# Changes to a minibinder against a Shimia host attachment protein

The target is a host attachment protein from unclassified Shimia, possibly a single domain of it.

Target sequence: MGIVSKGTWVVVADGEKALFFKNVATAFDPKFRLISSLTSQHRNLQATTDRPGRRTDGGPGQKSAMEQTDTQRIALKRFAQDLADRLLQQERRGSFPKLVIVAAPQLMGTLRNQLHKSVLSKVIAQIDKTLTNHSAERLDKVLKSELVSV

Starting binder sequence: MTKEELREYAKSKGYKSVEEYIRAELRKQFKIHYKELGLKGDFEEEFEDFYENSKENMLDDYLN

Predicted structure:
């Protein structure tokens, strides 16, 4: 069944955060409850403008535009790894029988490469959309449109 | 950080225990989500689900 049964998890993520929802109701009229979240460690731990002293042991100079792009790519890859690790932990705890992943296309590509096969075996849908900054009402509407077929 | 260092950190922030500190931090996070998502259910009931599903993850973040 490709429909979100009771207990199915829906992870909604971008490169900076992931919101974990669980369907606590039926597949035909799902109700998604927020049960956890994950915020990028890079964003929380690496202040770029208001944290003096970040470069006290580093070499002189400023990051180039190329280094800033590499830093963003590394941060995305690190966050994707953190998300994959969280999903594996939860899969091993038996937290979800089925999983839907909703993620920005850039994150989805990286995440697919990092997900453990046991987690992948429970993924029933992948939606390449950035939905992390929408209300629960808007998110619910989009998820029902994508996941509850006519 | 170590478990003892985390206990002292929680104490330095004014909390009686690591659990109290973790709950307070997760409540702050959940309040933001509750507002941004426009959630309308019973706040405390939904927060308890969020706390129970999140507490070990936050603890792991500090200890590892």
């Amino acid at each position: 069944m490709g429909i979100v049964s009771k207990g199915t998890w829906v992870v909604v993520a971008d490169g900076e955060k992931a919101l974990f929802f669980k369907n606590v109701a039926t597949a035909f009229d799902p109700k998604f409850r927020l049960i956890s979240s994950l915020t990028s460690q890079h964003r929380n731990l690496q202040a770029t403008t208001d944290r003096p002293g970040r470069r006290t042991d580093g070499g002189p100079g400023q990051k180039s535009a190329m280094e800033q792009t590499d830093t963003q790519r590394i941060a995305l890859k690190r966050f994707a790894q953190d998300l994959a690790d969280r999903l594996l932990q939860q899969e091993r705890r038996g937290s979800f029988p089925k999983l839907v992943i909703v993620a920005a296309p850039q994150l989805m590509g990286t995440l697919r490469n990092q997900l453990h096969k046991s987690v992948l075996s429970k993924v029933i849908a992948q939606i390449d959309k950035t939905l992390t900054n929408h209300s629960a009402e808007r998110l619910d509407k989009v998820l029902k449109s994508e996941l509850v077929s006519v | 950080m170590t478990k003892e260092e985390l206990r002292e950190y929680a104490k330095s922030k004014g909390y009686k225990s690591v659990e109290e500190y973790i709950r307070a931090e997760l409540r702050k996070q959940f309040k933001i989500h509750y507002k941004e998502l426009g959630l309308k259910g019973d706040f405390e009931e939904e927060f308890e689900d969020f706390y129970e599903n999140s507490k070990e993850n936050m603890l792991d973040d500090y200890l590892n």

All structures and shifts in binding described here are computed predictions, not measurements.

## N to L at position 53, N to Q at position 57

Both changes fall in binder helix 3, where N53 packs against target I35 and N57 against target R86. The mutant ranks worse than the parent sequence, the best design so far, and is dropped. It docks differently: L53 meets target L19, L34 and A136, while Q57 hydrogen-bonds to the target backbone at F32 and L34. Neither change can be blamed individually.

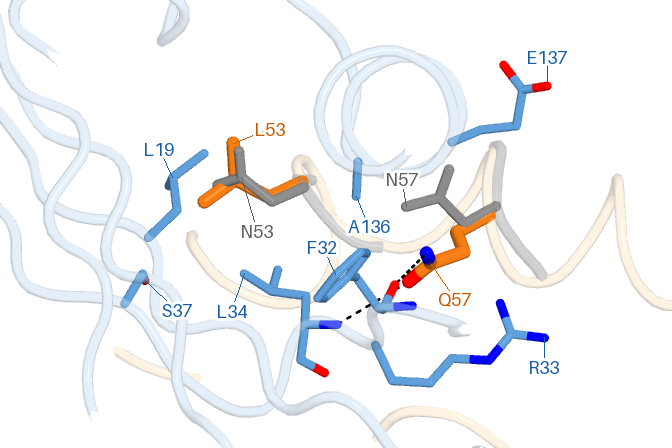
N to L at position 53 and N to Q at position 57 near target L19, L34 and A136, with the old binder overlaid on the new pose (old side chains gray, new orange, target residues blue). The close-ups each come from a single predicted structure, whose polar contacts are dashed; the text counts only contacts that most of the models share.

## F to L at position 30, S to T at position 54

Binder F30, in helix 2, rests on target L34, while S54, in helix 3, grazes target I35 and S36. Replacing both is predicted to be severely damaging, and no reliable pose emerges. Lost aromatic surface or crowding by the branched threonine could be responsible.

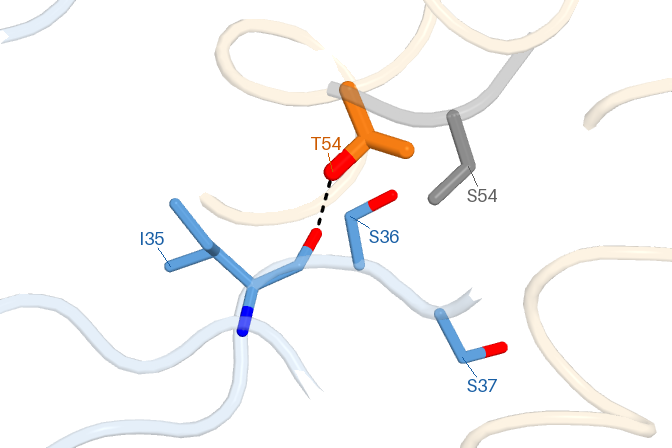
S to T at position 54, beside target I35, S36 and S37.

## L to M at position 39, F to V at position 50

Binder loop residue L39 only brushes target A136, whereas F50, in helix 3, covers the target strand from L34 to S37. This mutant ranks far worse and cannot be placed with confidence. Valine is probably too small to replace the ring, although its effect is not isolated.

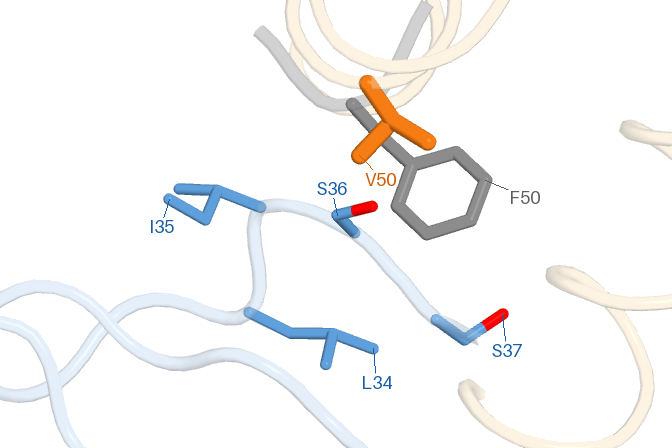
F to V at position 50, beside target L34 to S37.

## F to Y at position 50

This change adds a hydroxyl to the binder ring lying on target L34 to S37. It is predicted to be advantageous, and the mutant becomes the parent sequence. Y50 still packs against target L34, I35 and S36 and now hydrogen-bonds to S37. Tyrosine appears to suit a strand that mixes hydrophobic and small polar side chains.

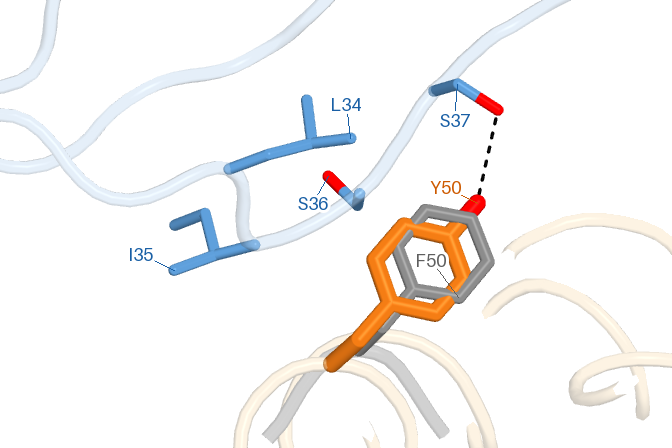
F to Y at position 50, with target L34 to S37.

## D to R at position 49, E to L at position 56

Both changes replace acids in binder helix 3: D49 forms a salt bridge with target R33, and E56 with target R93. The pair is expected to reduce affinity sharply, and yields no dependable pose. Neither new residue can form those bridges, and R49 may also repel target R33.

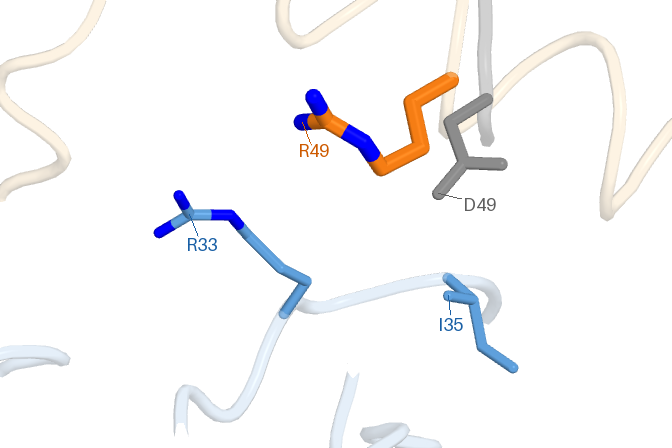
D to R at position 49, near target R33 and I35.

## L to K at position 37

Binder L37, in helix 2, packs against target F21 and A136, with a backbone hydrogen bond to the latter. Lysine here ranks far worse. It keeps that bond and adds others to the target backbone at T132 and H134, but the pose shifts, breaking the binder's contacts from F30 to target L34, H33 to target L19 and E36 to target K17. A charge probably fits this hydrophobic patch poorly.

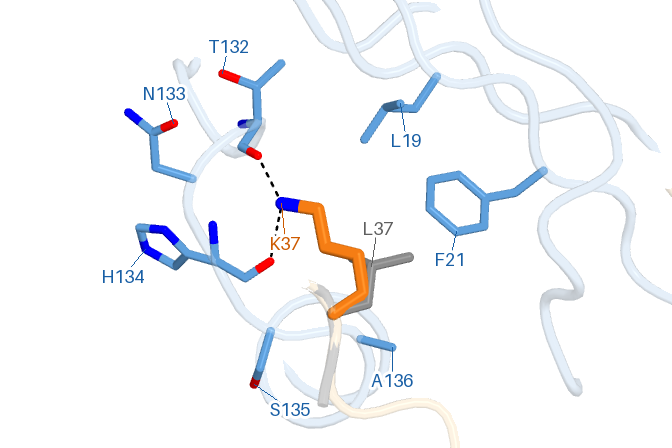
L to K at position 37, among target F21, T132, H134 and A136.

## N to E at position 53

This change puts an acid in place of binder N53, which lies against target I35. It is predicted to be strongly damaging. E53 still packs on I35, so the contacts do not explain the result, though an unpaired charge beside a hydrophobic residue may be costly.

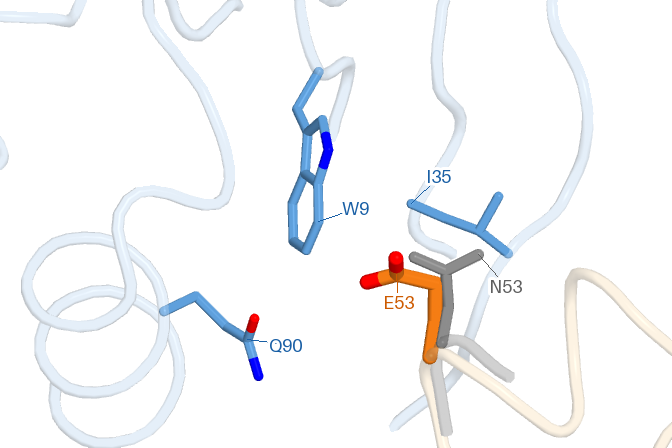
N to E at position 53, near target W9, I35 and Q90.

## L to N at position 37

Asparagine, similar in size but polar, replaces the binder leucine that touches target F21 and A136. The mutant ranks far worse, with no credible pose. As with lysine, the likely cause is lost hydrophobic packing.

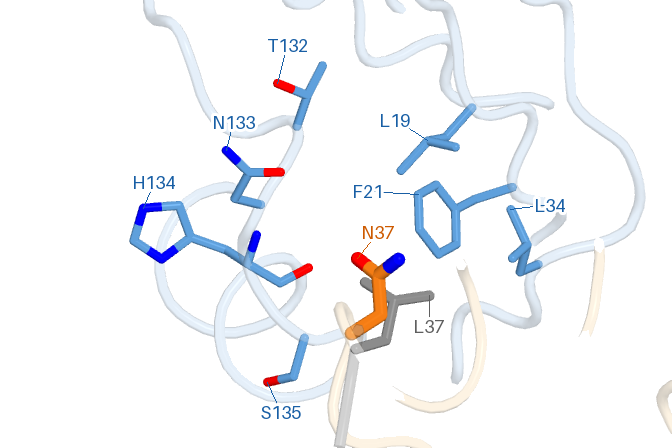
L to N at position 37, near target L19, F21 and L34.

## L to F at position 37, N to H at position 57

Rings replace binder L37, which touches target F21 and A136, and N57, which in this parent sequence packs against target R86 and hydrogen-bonds to Q90 and R93. A large reduction in affinity is expected. F37 reaches further target residues, including L19 and L139, and binder L39 meets target L34. However, H57 loses the hydrogen bonds, and binder D61 loses its salt bridge to target R86. The extra packing may not repay these polar losses, or the phenylalanine may itself be too bulky.

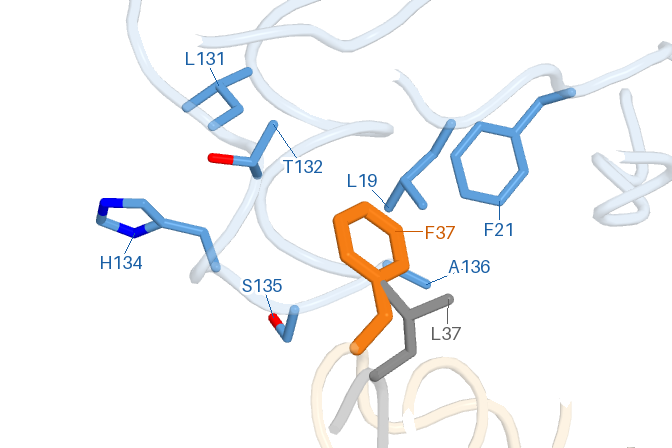
L to F at position 37, among target L19, F21, H134 and A136.

## D to Y at position 49, D to E at position 61

In binder helix 3, D49 pairs with target R33 and D61 with target R86. The double mutant ranks better and becomes the parent sequence. Y49 packs against target R33 and I35, binder E46 takes over the R33 salt bridge, and E61 keeps the bridge to R86, although binder N57 loses its hydrogen bond to target R93. Added packing with both bridges preserved may explain the gain, which cannot be assigned to either change alone.

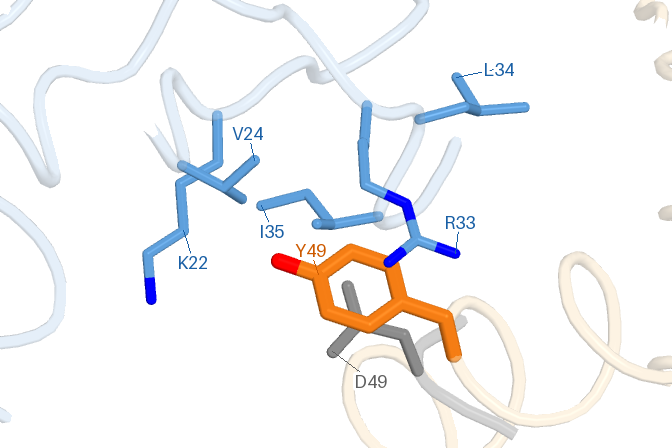
D to Y at position 49, near target V24, R33 and I35.

## N to E at position 53, alongside Y49

Glutamate again replaces binder N53 against target I35, now with Y49 one helical turn away. The mutant ranks worse. E53 keeps the I35 contact and gains a salt bridge with target K22. That partner may soften the cost of the charge, but asparagine is favored in both backgrounds.

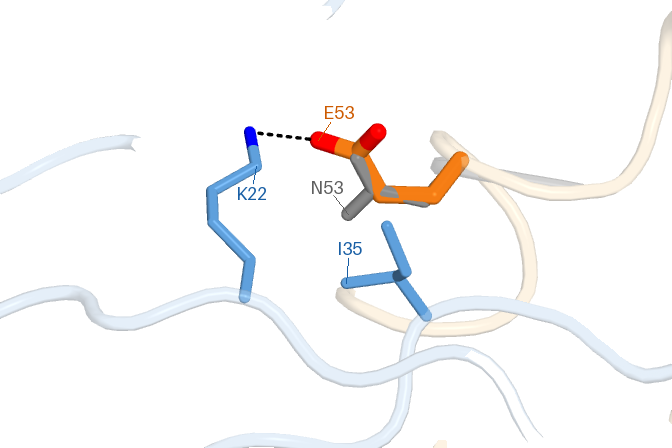
N to E at position 53, with target K22 and I35.

## N to D at position 57, D to E at position 60

Binder N57 packs against target R86 and hydrogen-bonds to Q90, while binder D60 hydrogen-bonds to target Q89 and pairs with R93. Together the changes are predicted to be highly damaging, leaving no trustworthy pose. This target helix may need precise side-chain length and hydrogen bonding more than additional negative charge.

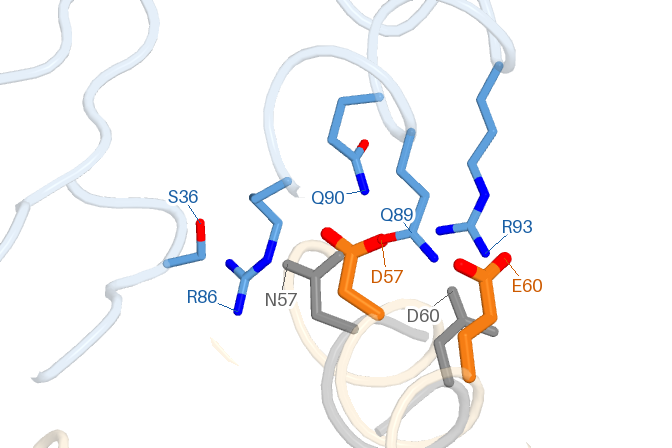
N to D at position 57 and D to E at position 60, overlaid on the parent's pose near target R86, Q89, Q90 and R93.

## Y to R at position 50, S to D at position 54

Binder Y50 covers target L34 to S36 and hydrogen-bonds to S37; binder S54 now hydrogen-bonds to the backbone of target I35. The mutant ranks far worse, and its placement is unresolved. Both changes bring charge to an uncharged stretch of strand, probably sacrificing the ring's packing and the serine's bond.

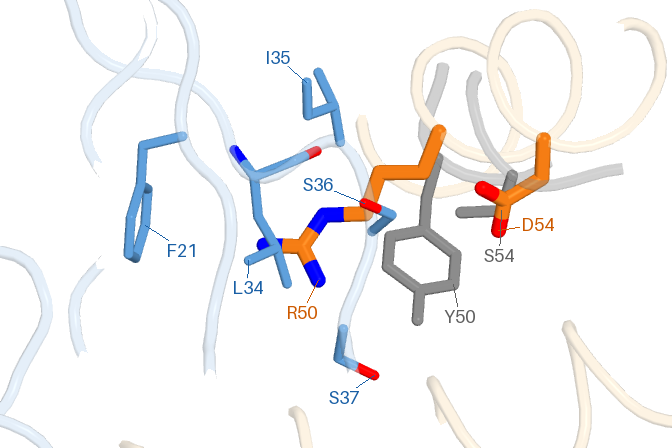
Y to R at position 50 and S to D at position 54, overlaid on the parent's pose beside target L34 to S37.

## Q to T at position 29, F to M at position 30

In binder helix 2, Q29 makes marginal contact with target S37, and F30 packs against target L34. These changes are expected to reduce affinity greatly, and no convincing pose is found. Both mutants lacking F30 fare badly, suggesting that its ring matters, but each carries a second change.

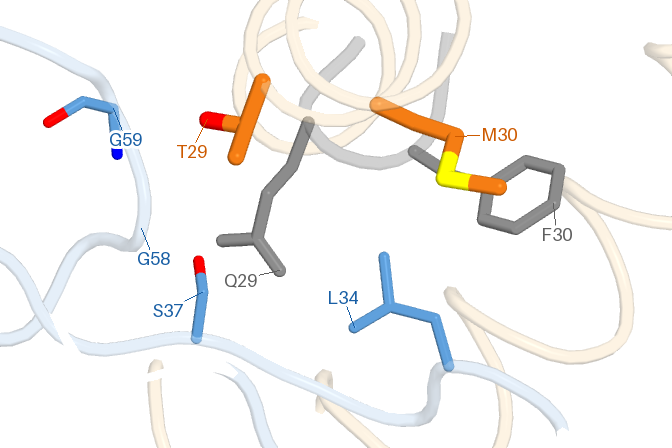
Q to T at position 29 and F to M at position 30, near target L34 and S37.

## Y to D at position 49, Y to F at position 50

These changes restore the starting residues where binder Y49 touches target R33 and I35, and Y50 covers target L34 to S36 and bonds to S37. The mutant ranks worse. D49 reclaims the R33 salt bridge from binder E46 but misses I35, and F50 lacks the S37 hydrogen bond. This agrees with the earlier gain from Y50, without isolating position 49.

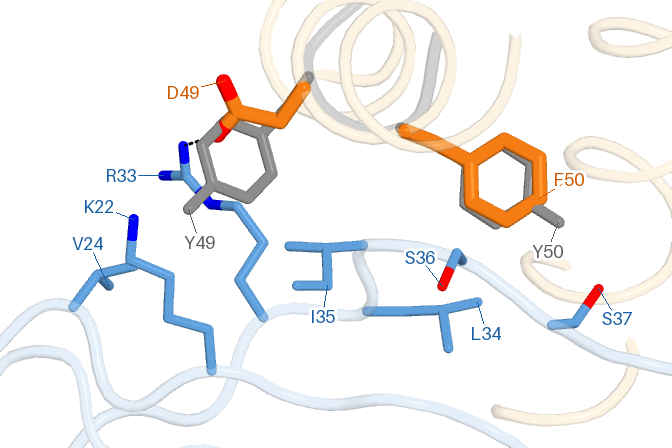
Y to D at position 49 and Y to F at position 50, along target R33 to S37.

## E to Y at position 46

Tyrosine replaces binder E46, the helix 3 residue paired with target R33. The change is predicted to be very damaging. Y46 packs against R33 and binder Y49 reaches target V24, but the salt bridge disappears, as does the contact between binder H33 and target L19. Packing apparently cannot substitute for charge pairing here.

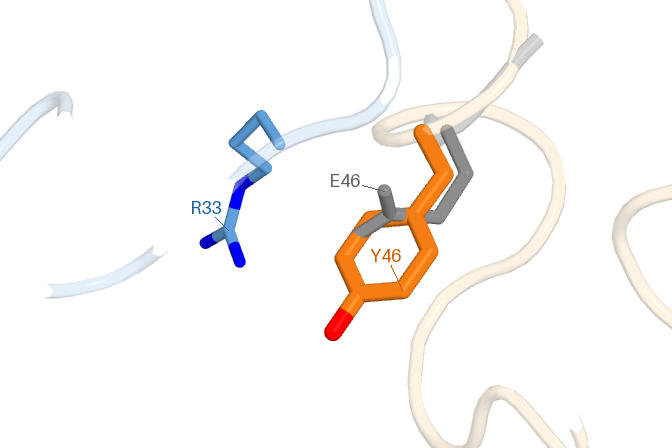
E to Y at position 46, beside target R33.

## E to D at position 46, E to A at position 61

Both changes shorten binder glutamates: E46 pairs with target R33, and E61 with target R86. This mutant ranks far worse. D46 retains its bridge, whereas A61 makes no lasting target contact. Losing the R86 bridge is the likelier cause, although the shorter acid may contribute.

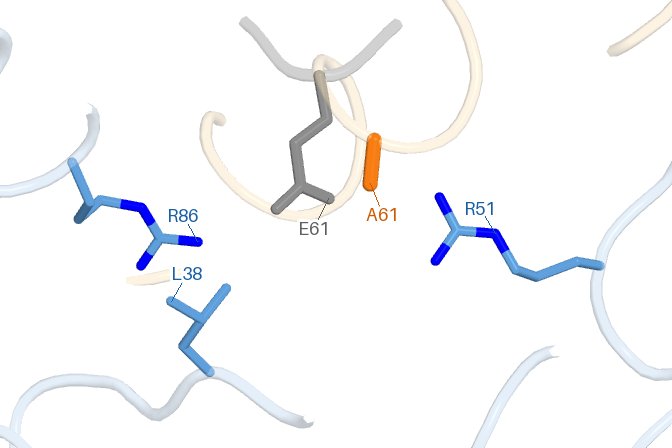
E to A at position 61, near target L38, R51 and R86.

## G to E at position 41, E to Q at position 56

Binder G41 lies in a loop without steady target contact, and binder E56 forms a salt bridge with target R93. The changes are expected to enhance affinity, and the mutant becomes the parent sequence. E41 also makes no steady contact, and Q56 only grazes R93, so the contacts do not account for the gain. Binder D60 still pairs with R93, which may make the second acid dispensable.

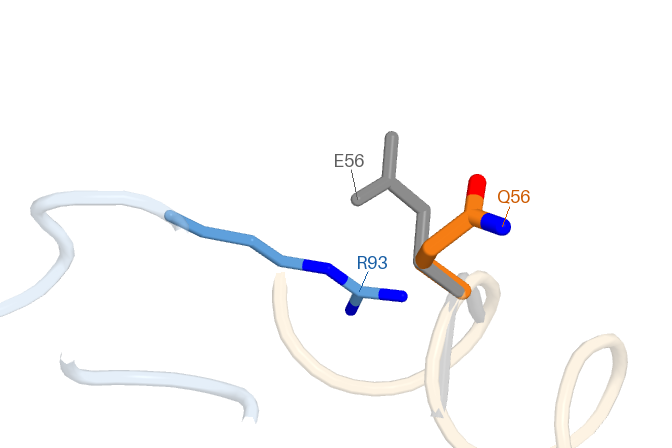
E to Q at position 56, beside target R93.

## E to Q at position 46, E to R at position 61

These changes remove the acids at binder E46 and E61, partners of target R33 and R86 respectively. The mutant ranks worse. Q46 has no persistent target contact, and R61 merely brushes target Q41. Binder E41 and E45 pair with R33 instead, perhaps limiting the damage, but the R86 bridge is lost.

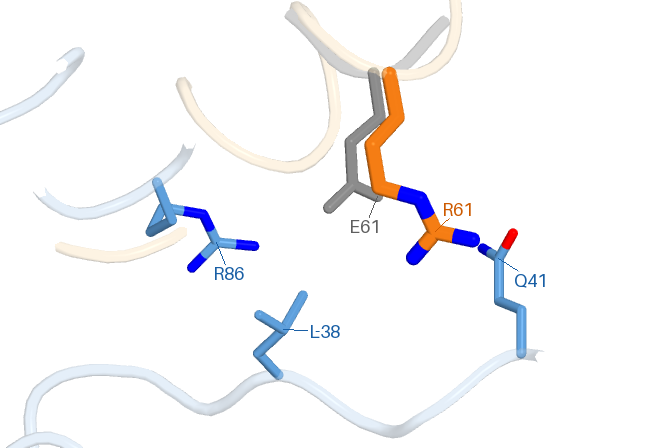
E to R at position 61, near target L38, Q41 and R86.

## What the predictions favor against this target

The best design carries five changes: G to E at position 41, D to Y at position 49, F to Y at position 50, E to Q at position 56 and D to E at position 61. It ranks far better than the starting design, and its interface is modelled with confidence.

Final binder sequence: MTKEELREYAKSKGYKSVEEYIRAELRKQFKIHYKELGLKEDFEEEFEYYYENSKQNMLDEYLN

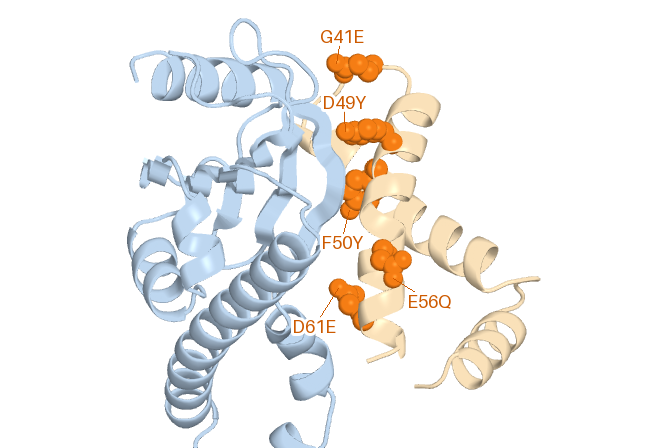
The final complex, with the target pale blue, the binder pale orange and side chains that differ from the start as orange spheres.

The predictions favor aromatic and uncharged residues along target R33 to S37: binder F30 on L34, Y49 on R33 and I35, and Y50 across the strand. The hydroxyl of Y50, bonded to target S37, is the only improvement traced to a single change. Neutral, polar N53 and S54 sit against target I35. In helix 2, binder H33 contacts target L19, L34 and S37, and leucine is preferred at position 37, against target F21 and A136.

Around this core, the predictions favor binder acids facing the target's basic residues: E36 with K17, E46 with R33, D60 with R93 and E61 with R86. Binder N57 adds a hydrogen bond to target Q90, while position 56 need not be acidic. Positions 33 and 36 are never varied, so their roles rest on contacts alone.

The clearest things to avoid are lysine or asparagine at binder position 37, glutamate at 53 and tyrosine at 46. Paired changes also argue against losing the rings at 30 and 50 or the acid at 61, and added contacts are not predicted to help when they come at the expense of established ones.